# Changing a minibinder against the ascorbate-specific PTS system EIIA component

The starting design is a 68-residue helical minibinder, and the model cannot place it on its target with any confidence. That target is the EIIA component of a bacterial ascorbate-specific phosphotransferase system (PTS). All structures and binding outcomes here are computed, and none comes from an experiment.

Target sequence: MKLQSVDESLIQIDVEAENFEDAVRKSMEPLVAQEYVKPSYVEKILSIYRETGPYIVITTHIALPHADSEAGALKMGIGFTKLKHSVVSGNVANDPVKYLFPLSATDSTKHIQMLSKLAELLGNPSFVEGLDTVTSKEEFIALLTKYEGNEQHDA

Starting design: NKKKLRREIRRKLFKNLLRRFRKKVKDDKLDEEVDEFFEKVDEVETDEEFERAEKELIEFAEKIEKER

In silico complex, binder last:
């Protein structure tokens, strides 16, 4: 698994959220609970969202909640949250959001590498389509394993 | 196509990173470097160019951390 910081405890399936801000908070709950980030990190993400719009919505249906390490990043990690019902973020081109990949990075080098690797996966339509079929943590991990870089994917 | 979508996602992610770097830099010279990276990221068209830009961004991040 090339995303070395994907911790099974940070994977959530069938999460219910009232709106996009609630979805962001819920996607970060495991990271707060496992001390990957402080609660202030989550509040910084939401503060930036309110001030500048849905900057964390990066492609169709997908958000990557993240902020600067100074806001409270404690350990390197990436999570995954699949919502039960999608939510509207305000990014018209990419709404509604159903999948969130919360990120914590304490090292700029690893952060940049993690973002580049995630972009490779999210740029593969087969991987993104596969996210809709995931019903468990084990299925998400299997999907990642199938599409990660040691295997030569067509994408 | 798939390669174009992947590059567009990488471009968005690098621009988000650069916006955060801009808030960290307090030096006019470093601020100018951030501007140059924005222009470079906008002009990048190939995976090889993105890999080079990634390496340069890592070096820049290390530079910022030393000057803090």
């Amino acid at each position: 698994m090339k995303l070395q910081s994907v911790d099974e405890s940070l994977i959530q399936i069938d999460v219910e959220a009232e709106n996009f801000e609630d979805a962001v908070r819920k996607s970060m709950e495991p990271l707060v609970a496992q001390e990957y980030v402080k609660p202030s990190y989550v509040e910084k993400i939401l503060s930036i969202y309110r001030e500048t719009g849905p900057y964390i919505v990066i492609t169709t249906h997908i958000a990557l909640p993240h902020a600067d390490s100074e806001a409270g990043a404690l350990k390197m990690g990436i999570g995954f949250t699949k919502l039960k019902h999608s939510v509207v973020s305000g990014n018209v081109a990419n709404d509604p959001v159903k999948y969130l990949f919360p990120l914590s990075a304490t090292d700029s080098t690893k952060h940049i590498q993690m973002l580049s690797k995630l972009a490779e996966l999210l740029g593969n339509p087969s991987f993104v389509e596969g996210l809709d079929t995931v019903t468990s943590k084990e299925e998400f991990i299997a999907l990642l394993t199938k599409y990660e870089g040691n295997e030569q994917h067509d994408a | 196509n798939k390669k174009k979508l992947r590059r567009e996602i990488r471009r968005k992610l690098f621009k988000n990173l650069l916006r955060r770097f801009r808030k960290k830099v307090k030096d006019d010279k470093l601020d100018e470097e951030v501007d140059e990276f924005f222009e470079k990221v906008d002009e990048v068209e190939t995976d090889e160019e993105f890999e080079r830009a990634e390496k340069e961004l890592i070096e820049f991040a290390e530079k910022i951390e030393k000057e803090r």

Each mutant is made from the current lead, the best design so far, and compared with it. Residues belong to the binder unless marked as the target's.

## 1. K2R+L5R+V41L+E62H

Predicted binding is stronger, and this mutant becomes the current lead. The binder now has a defined position. On helix 1, R2 rests against target N124, P125 and A155, and R5 against target G123 and P125. On helix 3, H62 forms a hydrogen bond with target T109, while L41 on helix 2 makes no lasting target contact. The new contacts may anchor the two helices, but no single change can be credited.

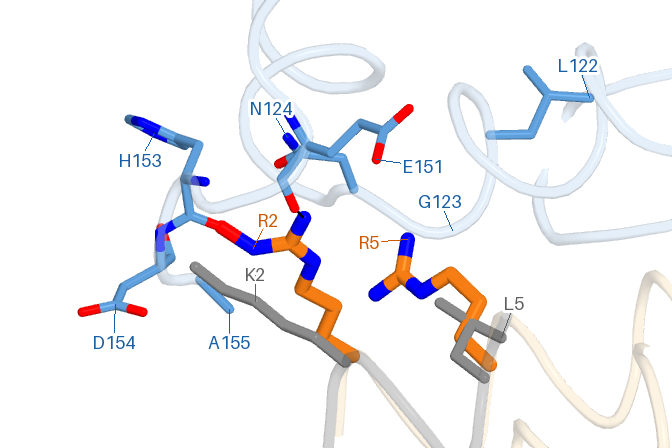
K2R and L5R near target G123, N124 and A155, with old side chains in gray, new ones in orange and target residues in blue. Here and below, any dashes link polar atoms that lie close in one sampled model; only those that persist from model to model count as bonds in the text.

## 2. I9W+K12R+E54D

This mutant is predicted to bind far worse and is dropped. In the current lead, I9 nestles against target T59, A119 and L122, K12 lies along target I58, and E54 hydrogen-bonds to target S116. After the changes, the binder can no longer be placed reliably. Tryptophan may be too bulky for the isoleucine's niche, and aspartate too short to reach the serine, though neither is tested alone.

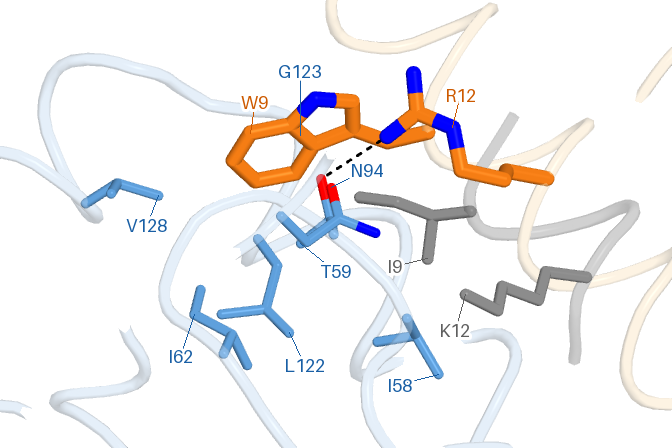
I9W and K12R with target I58, T59 and L122.

## 3. E51D

Predicted affinity increases, and D51 is carried forward. Neither side chain at this helix 3 position holds a contact with the target. Elsewhere, K24 gains a salt bridge to target D68, and R2 meets target D154. The benefit may be indirect, through a small shift in how the binder sits.

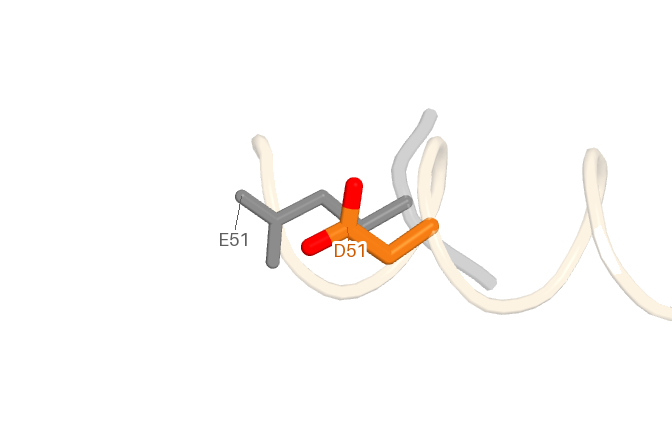
E51D, with no target residue close enough to draw.

## 4. K4E

Predicted binding is essentially unchanged, so K4 stays. Position 4 on helix 1 does not engage the target with either charge. K23 gains a salt bridge to target E51, but E65 approaches the like-charged target E70 and R2 leaves target D154. These shifts may cancel out.

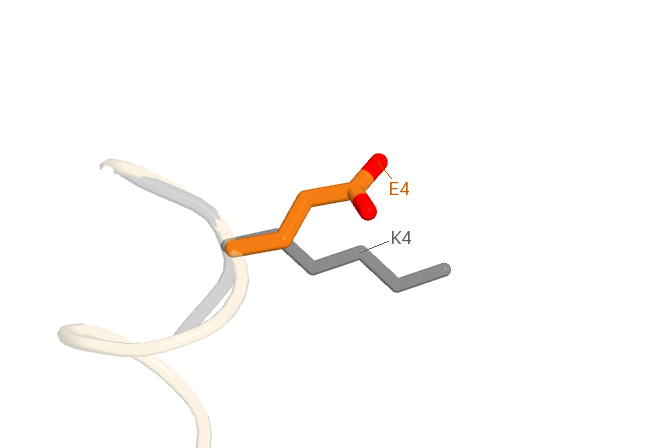
K4E, with no target residue within drawing range.

## 5. R6A

The mutant is a better predicted binder and takes over as the current lead. R6 on helix 1 lies against target E120, whereas alanine only grazes target A119, E120 and G123. Meanwhile, R10 settles against target S116 and F14 against target I112. Removing a long side chain plausibly lets the helix seat more snugly, even though an arginine beside a glutamate looks attractive on paper.

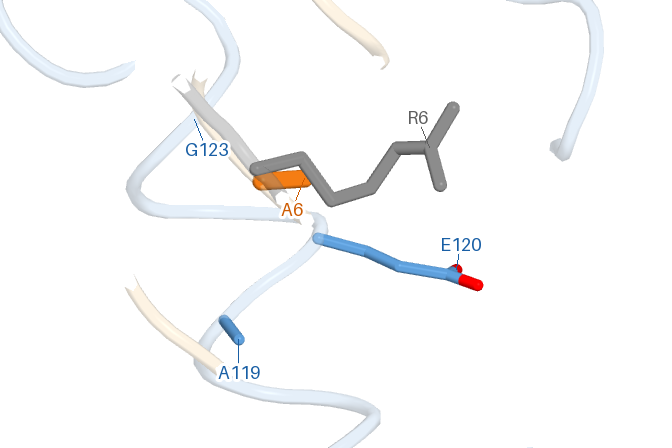
R6A facing target A119, E120 and G123.

## 6. R68N

Predicted affinity holds about level, and the change is not kept. The terminal arginine only brushes target E70, and asparagine loses that touch. So marginal a contact seems to contribute little.

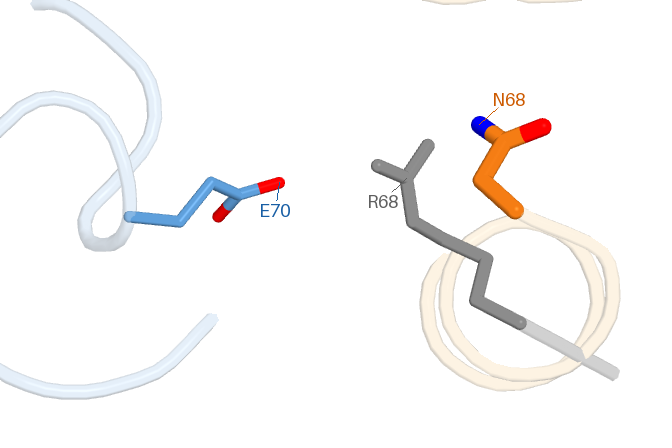
R68N and target E70.

## 7. F21Y+D28P+V44A

This combination is predicted to bind better, and all three changes enter the current lead. Y21 on helix 1 reaches lightly toward target S108 and I112, where phenylalanine has no stable contact. Position 28 on helix 2 and position 44 in a loop stay out of the interface. Proline near the start of a helix can steady a fold, but the contacts do not reveal which change matters.

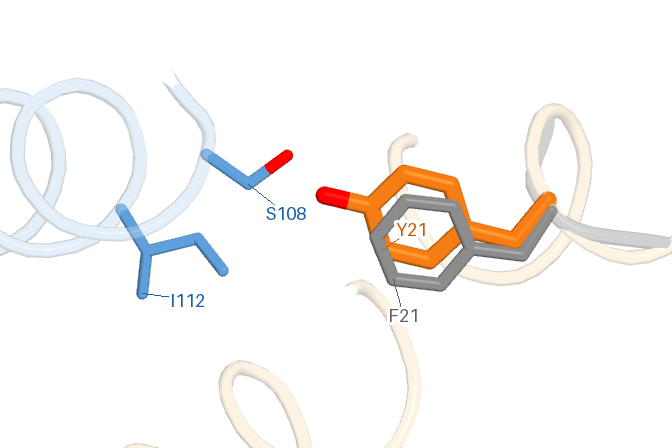
F21Y beside target S108 and I112.

## 8. R7L+R22K+D31L

Predicted binding is weaker, and the mutant is set aside. None of these positions on helices 1 and 2 engages the target before or after, yet R10 loses its hydrogen bond to target S116. Replacing charged residues with leucine may disturb the binder itself, though the cause is unclear.

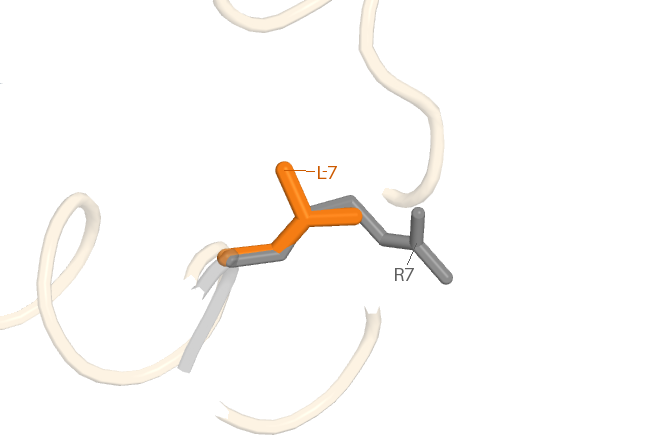
R7L, with no target residue near enough to show.

## 9. I58M

Predicted affinity decreases, so the binder keeps I58. This helix 3 isoleucine sits against target T109 and I112. Methionine retains both contacts and extends to target Q113. Touching more of the target is not necessarily better: a compact, branched side chain probably fits here more firmly than a long, flexible one.

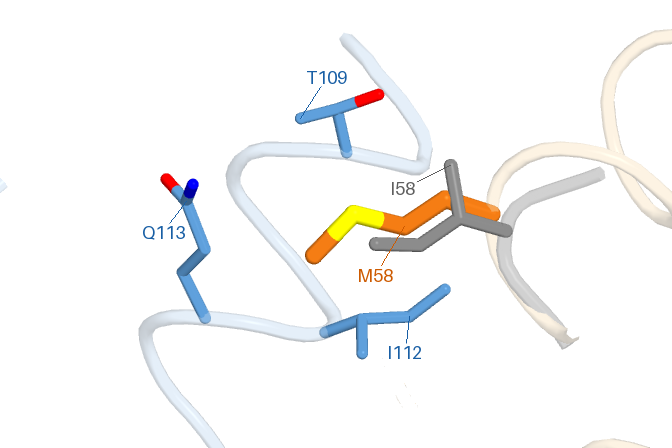
I58M against target T109, I112 and Q113.

## 10. E39D

The change makes no real difference to predicted binding and is left behind. Shortening this helix 2 residue preserves its charge, and neither form has a lasting target contact.

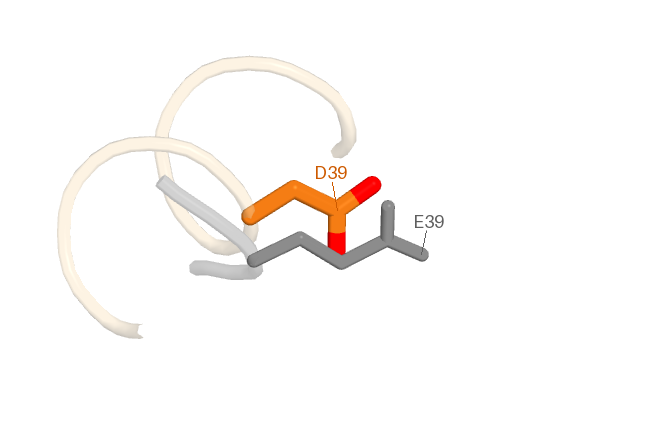
E39D, with no target residue close enough to appear.

## 11. R7L+E45K+L57M

The result is a much poorer predicted binder, and the current lead stands. L57 on helix 3 presses against target I112, while methionine only skims it. Position 7 and loop position 45 remain clear of the target. Looser hydrophobic packing is a plausible cause, but the charge reversal could also matter, as could R7L, which appears in mutant 8 too.

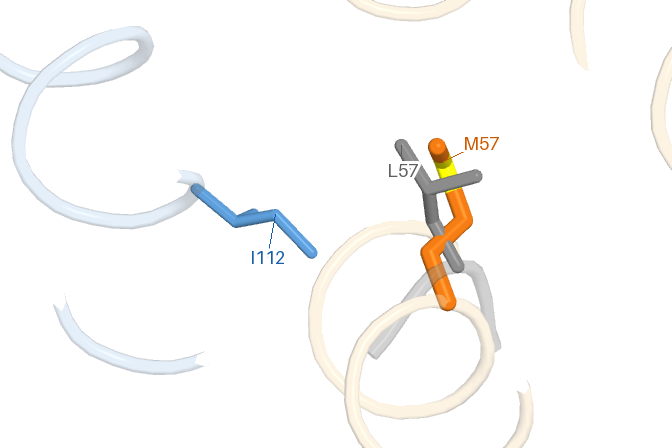
L57M next to target I112.

## 12. R10L+I58Y+H62S

Predicted affinity falls sharply, and none of the changes is kept. L10 lies against target L115, S116 and A119 but cannot make the arginine's hydrogen bond to target S116. S62 likewise gives up the histidine's bond to target T109. Y58 spreads onto target Q113, as methionine does in mutant 9. Elsewhere, L17 loses contact with target L115, and E54 with target I112. Lost hydrogen bonds and an oversized residue at 58 may together unseat the helices.

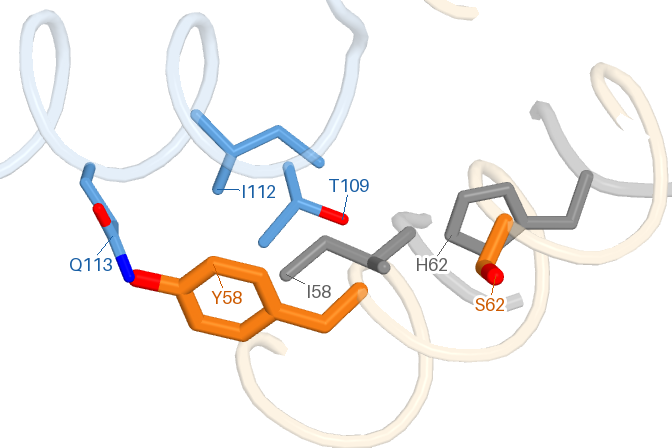
I58Y and H62S with target T109, I112 and Q113.

## 13. R2H+F14Y+E54K

This mutant is predicted to bind about as well as the current lead, which it does not replace. H2 keeps the contact with target N124 and adds target P125, and A6 moves against target E120. K54 still touches target I112 but loses the hydrogen bond to target S116, and R10 also lets go of that serine. Y14, in place of a phenylalanine resting on target I112, now hydrogen-bonds to target S116 and may be compensating.

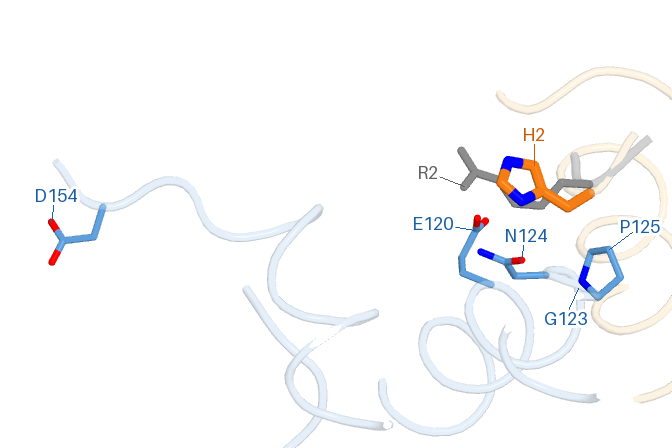
R2H near target N124, P125 and D154.

## 14. E59S

Predicted binding stays much the same, and E59 remains. Neither residue at this helix 3 position engages the target. A new contact between R2 and target Q152 brings no evident benefit.

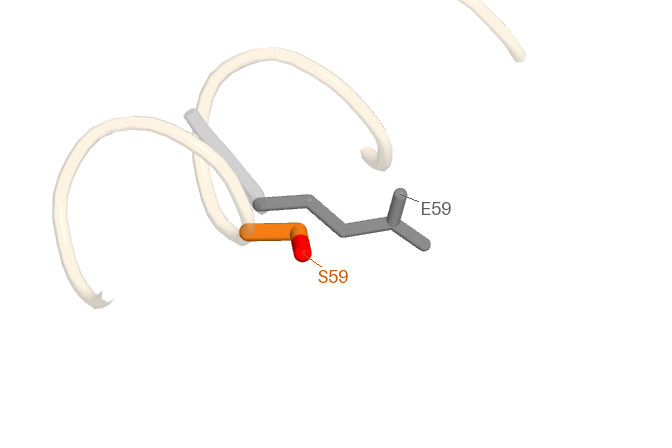
E59S, with no target residue in range to draw.

## 15. R2N

Predicted affinity hardly moves, so R2 is retained. Asparagine rests against target N124 just as arginine does. Together with mutant 13, this suggests that the tip of helix 1 does not need a positive charge.

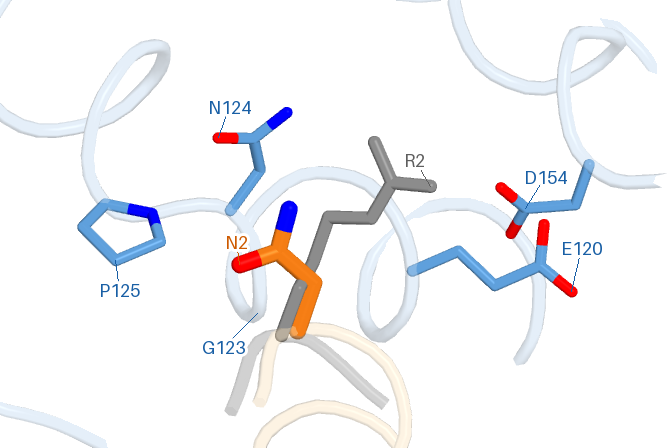
R2N near target G123, N124 and P125.

## 16. L13Y+L17V+A61K

Predicted binding is far weaker, and the mutant is discarded. On helix 1, L13 fits among target I58, L64 and L115. Tyrosine keeps target L115 but swings toward target H66 and H111, hydrogen-bonding to the latter. The shorter V17 loses the leucine's contacts with target I112 and L115. On helix 3, where A61 just brushes target S108, K61 forms a salt bridge to target D68, while K24 loses its own. R10 and E54 both lose their bonds to target S116. The new polar contacts, and added packing by A6 and I9, apparently cannot offset a disrupted hydrophobic center.

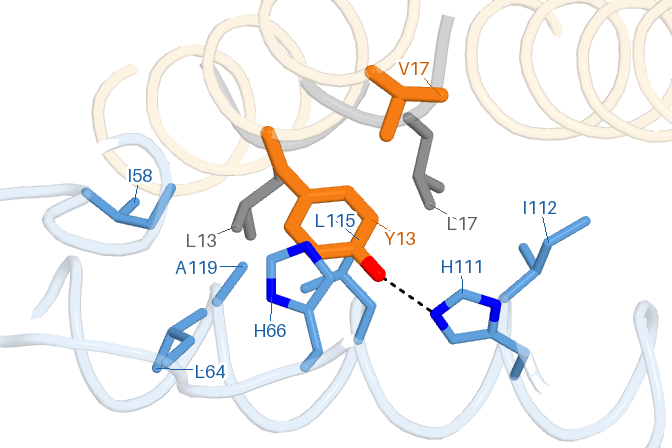
L13Y and L17V among target I58, L64, H66, H111, I112 and L115.

## The final design

The best design is mutant 7, which carries K2R+L5R+R6A+F21Y+D28P+V41L+V44A+E51D+E62H. It is predicted to bind far better than the start, with a confidently modelled interface.

Final sequence: NRKKRAREIRRKLFKNLLRRYRKKVKDPKLDEEVDEFFEKLDEAETDEEFDRAEKELIEFAHKIEKER

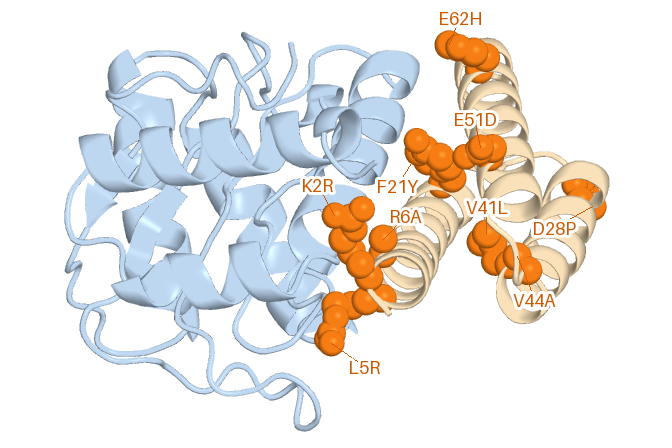
The final complex, with the target in pale blue, the binder in pale orange and side chains that differ from the start as orange spheres.

## What this target wants from a binder

The predictions favor a closely fitted hydrophobic center on helices 1 and 3. I9 meets target T59, A119 and L122, and L13 meets target I58, L64 and L115. F14, L17, L57 and I58 gather around target I112. Branched aliphatic side chains appear to suit 9, 13, 17, 57 and 58, though only 58 is tested alone. A small residue is favored at 6.

Polar side chains surround this center in the model. R10 and E54 hydrogen-bond to target S116, H62 to target T109, and E65 to target S108. K12 and N16 bond to the backbone of target I58 and Y55, respectively. R20 bonds to target H66, and the positive charges of R20 and K24 suit the acidic patch at target D68 and E70. Position 2 tolerates several polar residues.

The predictions argue against enlarging or shortening the central hydrophobic residues, trading their fit for new polar contacts, or leaving target S116 and T109 without partners. Positions outside the interface also deserve care, since changes there can move predicted affinity in either direction.